# Shaping a minibinder against an IrrE N-terminal-like domain

We start with a 69-residue minibinder that lays its first helix across the strands of its target, an IrrE N-terminal-like domain-containing protein. Every structure and every effect on binding described here is computed rather than measured.

The target sequence: MKKKEIFELAKKLATEYRSDPKRLAKELGIVVKYRSFNNHSGSCIRMNGKQLIVINTRMSTLKQLFVLAHEIAHLLLHPYEATIIRYFSFSESKIEFEANYFAVVFFSESEIEFEEDEEIKQLINNIIL

The starting binder: SDEEIDEIMELIIELMEKHNVRAKELDEKYKLSIEFYKSGDDKPVFNKYFPIDTPLSEIIDYLKKLLKQ

Along the binder's helix, I5, I8, M9, I12, I13 and M16 cover a hydrophobic surface that includes target F37, I45, M47, L52 and V54. Beside them, binder D6, E10 and E17 form salt bridges with target K50, K33 and R35, respectively. The binder continues into a strand, a loop that reaches target Y80, and a second strand whose L32 rests on target M47. From here on, residues belong to the binder unless marked as the target's.

## The first strand and the helix face

Trial 1 makes the mutation R22→H, and predicted affinity is essentially unchanged. Arginine sits near the like charge of target R86, whereas histidine hydrogen-bonds to target H40 and touches target Y87. These friendlier-looking contacts bring no clear benefit, so the starting design remains the current lead.

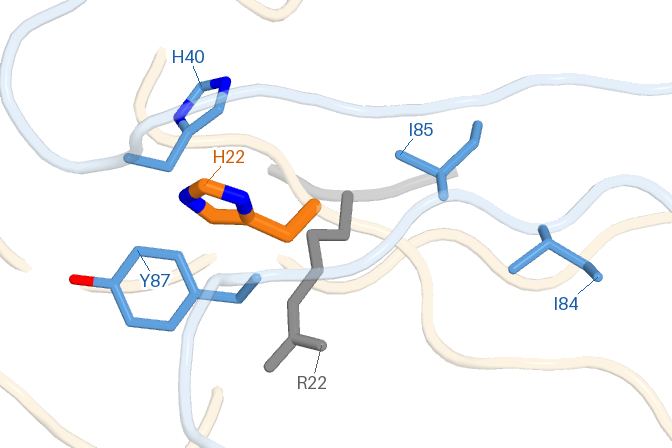
R22→H, with the old side chain gray, the new one orange, and target H40, I84, I85 and Y87 blue. Only one of the repeated predictions is pictured each time, with dashes for its possible hydrogen bonds; the text counts only contacts that most of the models share.

Trial 2 combines I5→T, K24→W and D27→V, and computed binding goes up. Threonine keeps isoleucine's neighbors and adds a hydrogen bond to target N48. Tryptophan leans on target T83, which lysine only grazed, and valine takes over aspartate's contact with target Y80. Any of these could contribute, and all three carry forward.

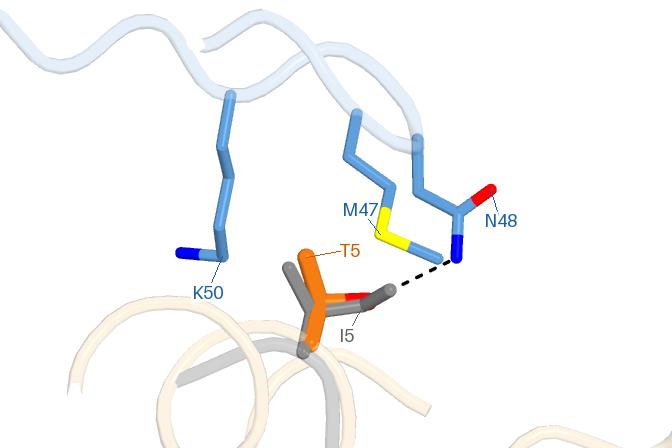
I5→T beside target M47, N48 and K50.

With M9→W, E17→Q and E25→Q in trial 3, predicted affinity rises. Tryptophan stays against target K50 and L52, trading target I45 and M47 for Q51. Q17 gives up the salt bridge to target R35, which E10 picks up, and hydrogen-bonds to the backbone of target S36. Q25 does likewise with target R46. Amides can donate hydrogen bonds where carboxylates cannot, which may help. This becomes the current lead.

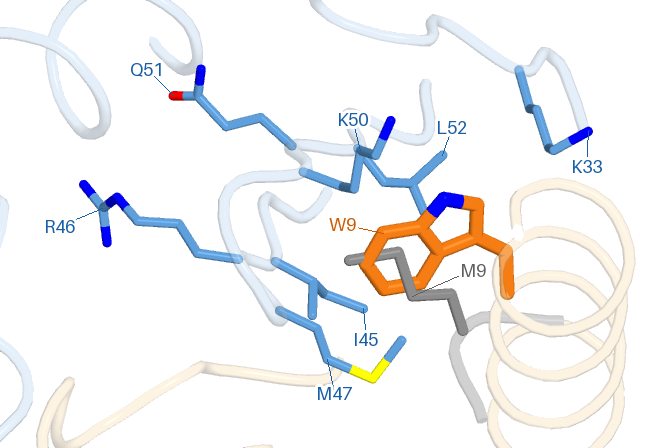
M9→W among target I45, M47, K50, Q51 and L52.

Trial 4 brings D6→K, E10→L, R22→L and K31→R, and it scores far below the current lead. The model cannot place this binder reliably, so we have only the old contacts to go on. D6 paired with target K33, E10 with target K33 and R35, and R22 with target E71. Losing those complementary charges is a plausible cause.

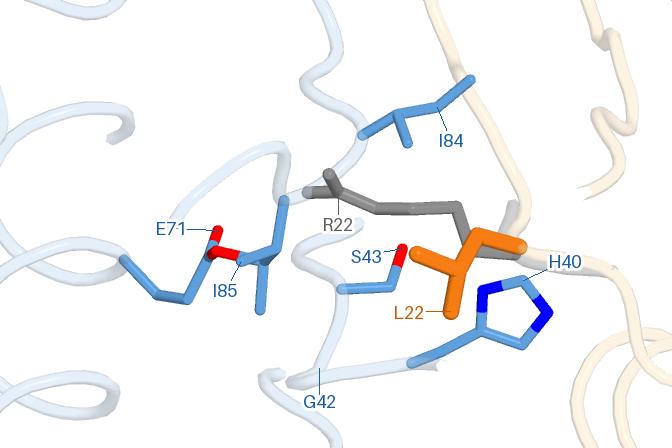
R22→L with target H40, G42, S43 and E71.

In trial 5, I12→A, M16→L and V27→L are computed to be unfavorable. Alanine scarcely reaches target I45, where isoleucine sat snugly. The binder shifts, with L16 meeting target F37 and H40, and L27 meeting target R46 and Y80. Those contacts may not make up for the thinner packing at position 12.

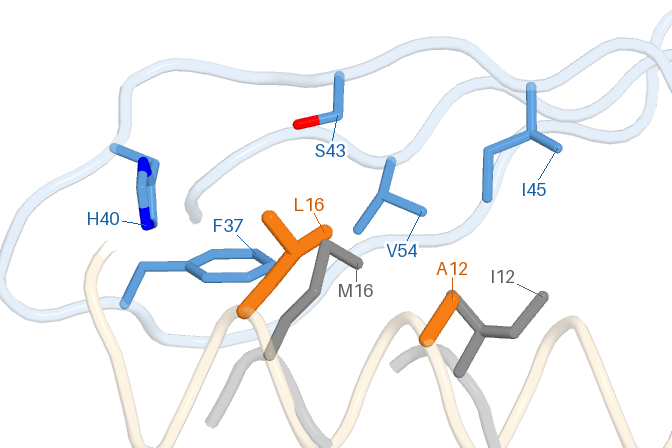
M16→L and I12→A near target F37, H40, S43 and I45.

## The loop and the second strand

Trial 6 makes K31→I alone, and predicted affinity falls. Lysine brushed target M47 and N48, while isoleucine finds no lasting partner. Elsewhere, A23 leaves target I45 and E28 leaves target Y80, so the cost may be indirect.

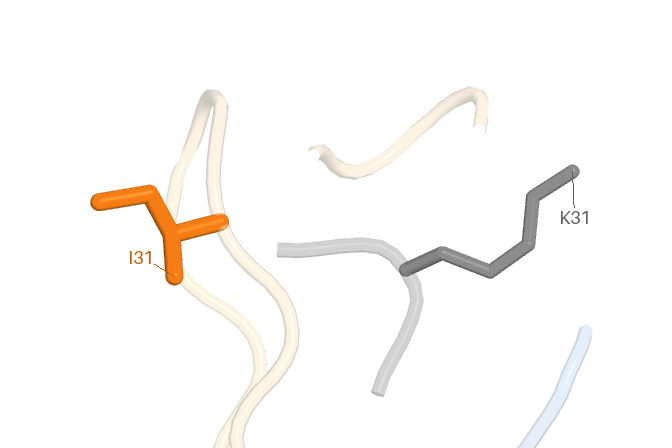
K31→I, with the old binder laid onto the new pose.

For trial 7 we have E10→D, R22→E and L32→Y, and computed binding goes down sharply. No dependable placement emerges. The shorter aspartate may struggle to reach target K33 and R35, E22 may repel target E71, and tyrosine may fit target M47 poorly, but we cannot separate these effects.

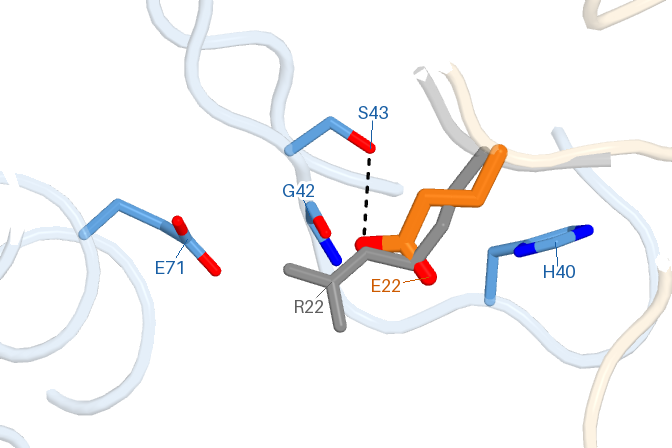
R22→E with target H40, G42, S43 and E71.

Trial 8 combines L26→P, V27→G, K31→I and D61→E, and it scores far above the current lead. The binder shifts. P26 gives up leucine's hold on target A82 and, like G27, only skims target Y80, while Q25 settles against that ring. I31 now reaches target M47, R22 meets target I85, and E61 stays off the interface. Proline and glycine may reshape the loop so that an isoleucine that was unhelpful alone finds a partner. All four mutations are kept.

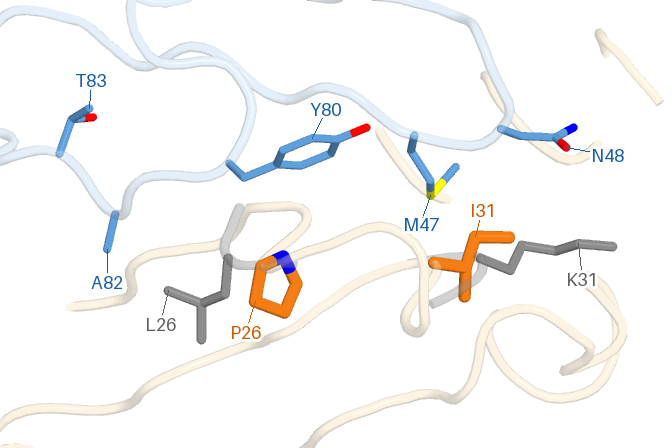
K31→I and L26→P near target M47, N48, Y80 and A82.

After E28→D in trial 9, the design is less likely to bind, by the model. The charge is the same, but the side chain is a carbon shorter and nearly loses target Y80, suggesting that reach matters. R22 also parts from target I85.

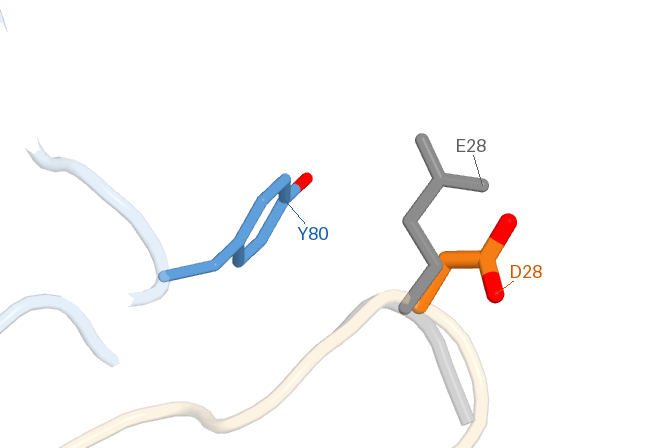
E28→D beside target Y80.

Trial 10 introduces A23→I, I31→Y and L32→W, and predicted affinity falls. Both rings touch target M47, and tryptophan also reaches target I45, while I23 remains peripheral. However, T5 loses target M47 and D6 loses its bridge to target K33. The added bulk may unsettle the helix.

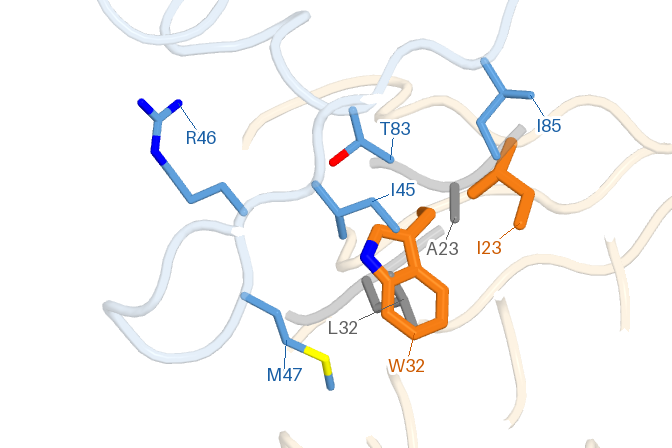
L32→W and A23→I with target I45, M47, T83 and I85.

## The hydrophobic surface and its rim

In trial 11, D2→K, W9→F and G27→I are computed to be strongly unfavorable. Reversing the charge at position 2 removes a salt bridge with target K50. The smaller ring at 9 exchanges target V31 for M47, I27 lies against target Y80, and the binder moves. Charge repulsion and a stiffer loop could both contribute.

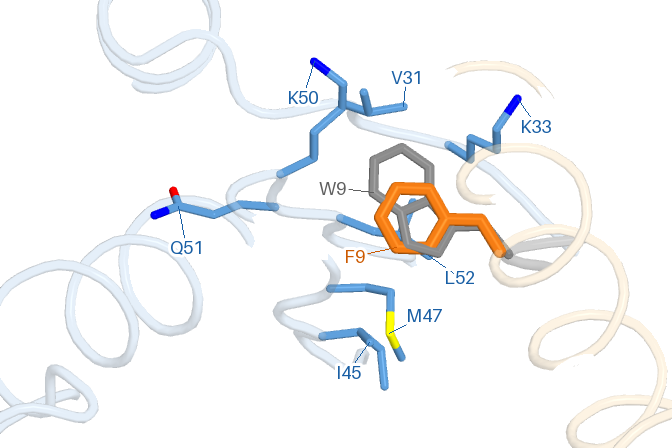
W9→F among target V31, M47, K50, Q51 and L52.

Trial 12 makes I13→M, Q17→N and E28→D, and predicted affinity falls steeply. Methionine loses isoleucine's contact with target F37, asparagine misses the backbone of target S36, and aspartate slips from target Y80. Each swap looks conservative, yet each gives up a specific interaction.

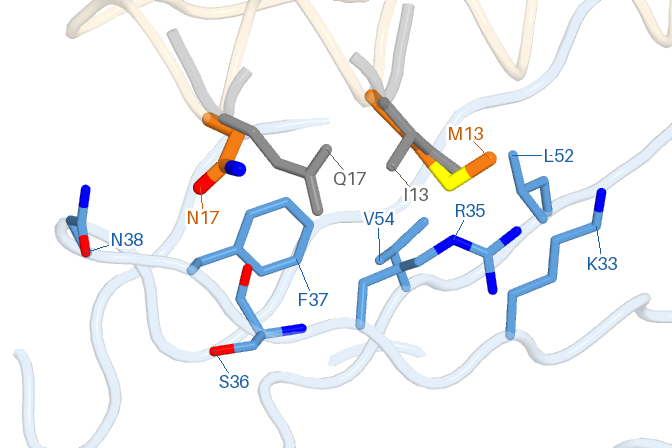
I13→M and Q17→N near target K33, R35, S36, F37 and V54.

With I8→F, H19→S and E28→V, trial 13 scores far below the current lead. Phenylalanine keeps target M47 and adds target I45, but the binder shifts and D2 loses its bridge to target K50. Valine abandons target Y80, and position 19 stays marginal. Crowding under the helix is one possible explanation.

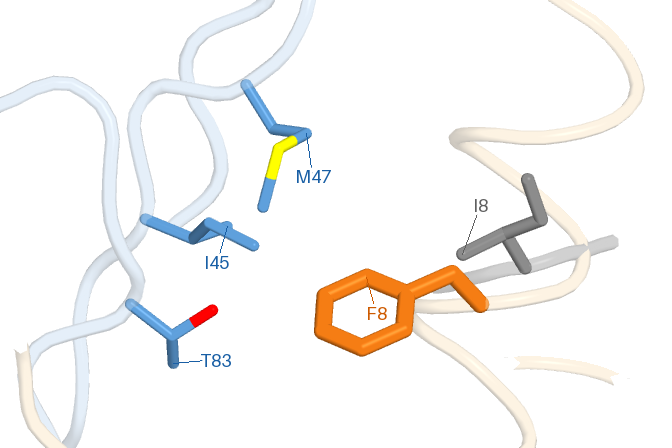
I8→F with target I45, M47 and T83.

Trial 14 makes just L32→E, and the design is much less likely to bind, by the model. Leucine nestled against target M47, whereas glutamate holds no stable contact and the binder repositions. A charged group is probably costly to bury beside that nonpolar side chain.

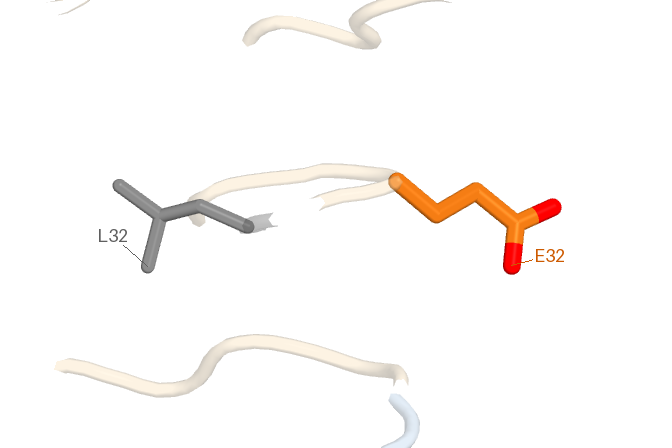
L32→E, with the old binder superimposed on the new pose.

M16→Q, in trial 15, is computed to be unfavorable. Methionine fitted against target F37, H40 and S43, and glutamine only grazes them. The two side chains are similar in length, so the difference likely comes from putting a polar amide where a hydrophobic group sat.

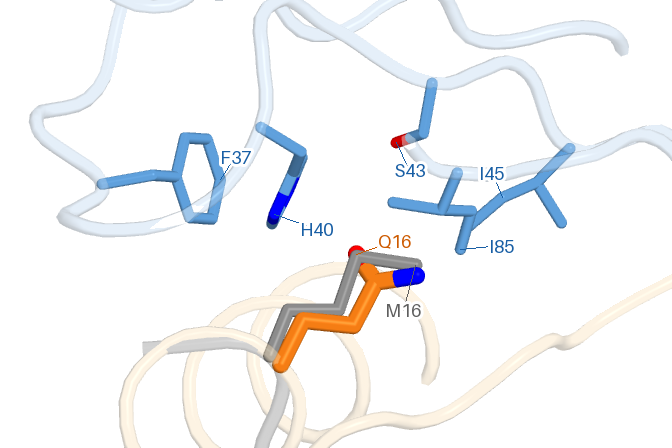
M16→Q beside target F37, H40 and S43.

Trial 16 joins D6→E, W9→I and M16→S, and computed binding goes down by a wide margin. As the binder shifts, the acid at 6 switches from target K33 to K50. I9 touches target I45 and L52, and S16 leaves the patch around target F37 for I85. Shrinking two large hydrophobic residues probably weakens the packing.

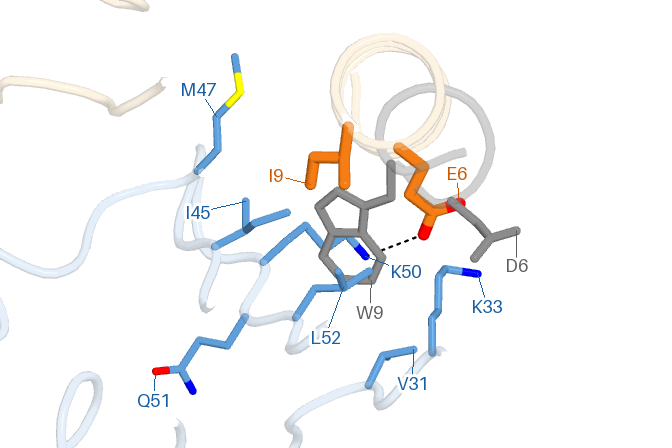
W9→I and D6→E with target V31, K33, I45, K50 and L52.

Trial 17 takes I13→M by itself, and it scores below the current lead. Methionine keeps target R35 and V54 but trades target F37 for K33, while D6 loses its bridge to that lysine. Branched isoleucine appears to fit this spot better than a flexible chain.

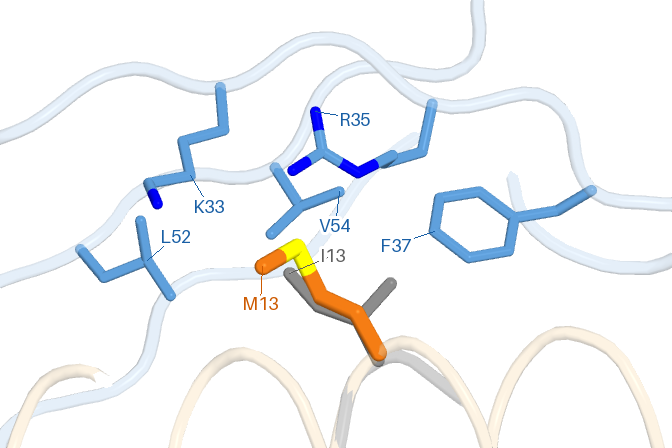
I13→M among target K33, R35, F37 and V54.

## The edges of the interface

In trial 18 the mutation is F36→I, and predicted affinity rises. Neither side chain makes sustained contact with the target, so direct contacts do not explain the result. Elsewhere, T5 hydrogen-bonds to target N48 and M16 reaches target V54, perhaps through an adjustment within the binder. I36 joins the current lead.

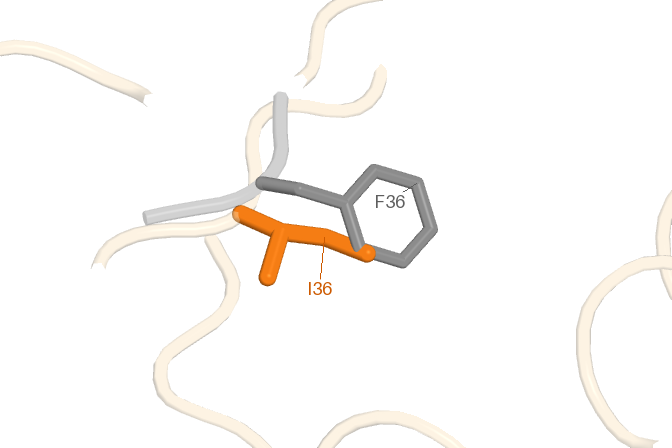
F36→I, with no target residue close enough to be drawn.

Trial 19 combines Q25→A, E28→D and L56→V, and the set is computed to be strongly unfavorable. Position 25 moves from target Y80 to I45 and M47, and the other two positions lose their faint contacts. M16 also loses target V54 and its backbone hydrogen bond to target H40, suggesting that the disturbance spreads to the first helix.

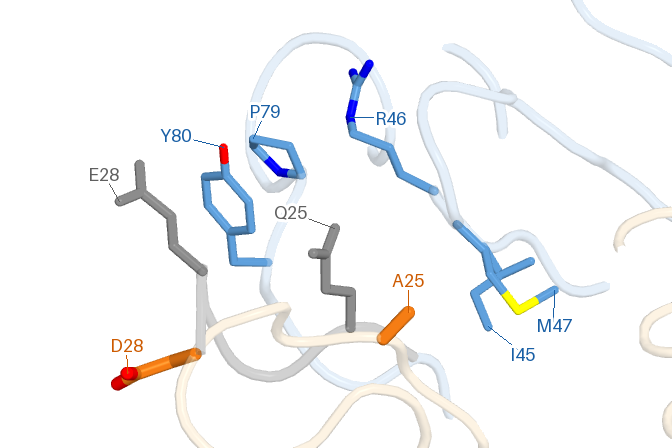
Q25→A and E28→D near target I45, M47 and Y80.

## The whole interface

The best design overall comes from trial 18: SDEETDEIWELIIELMQKHNVRAWQPGEKYILSIEIYKSGDDKPVFNKYFPIDTPLSEIIEYLKKLLKQ

It carries I5→T, M9→W, E17→Q, K24→W, E25→Q, L26→P, D27→G, K31→I, F36→I and D61→E. Its predicted binding is far above that of the start, and its interface is modelled with confidence.

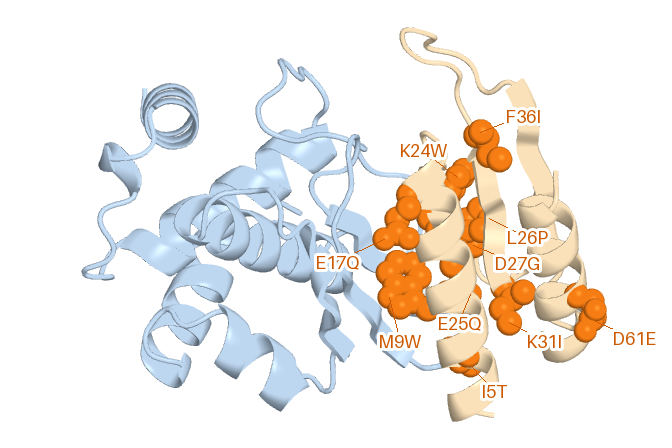
The final complex, with the target pale blue, the binder pale orange, and side chains that differ from the start as orange spheres.

So what does this target want? The predictions favor a helix with a closely fitted hydrophobic face. In the final model, W9 spreads over target K33, I45, L52, V54 and their neighbors, though it was never tested alone. Single mutations support branched I13 and nonpolar M16, both against target F37 and V54. Target M47 is surrounded by I8, I31 and L32, with the clearest evidence for keeping position 32 hydrophobic.

At the rim, the favored designs keep acids at 6 and 10, facing the basic patch of target K33 and R35. They also place hydrogen-bonding side chains at 5 and 17, for target N48 and the backbone of target S36. Further along, W24 lies on target E81 and A82, and Q25 on target Y80. P26, G27, I31 and E61 are favored as a group, glutamate is preferred to aspartate at 28, and I36 helps from outside the interface.

The predictions argue against a charge at 32, a polar side chain at 16 and methionine at 13. They also disfavor combinations that remove or reverse the rim's charges, shrink the helix's large hydrophobic residues, or crowd aromatic rings around target M47.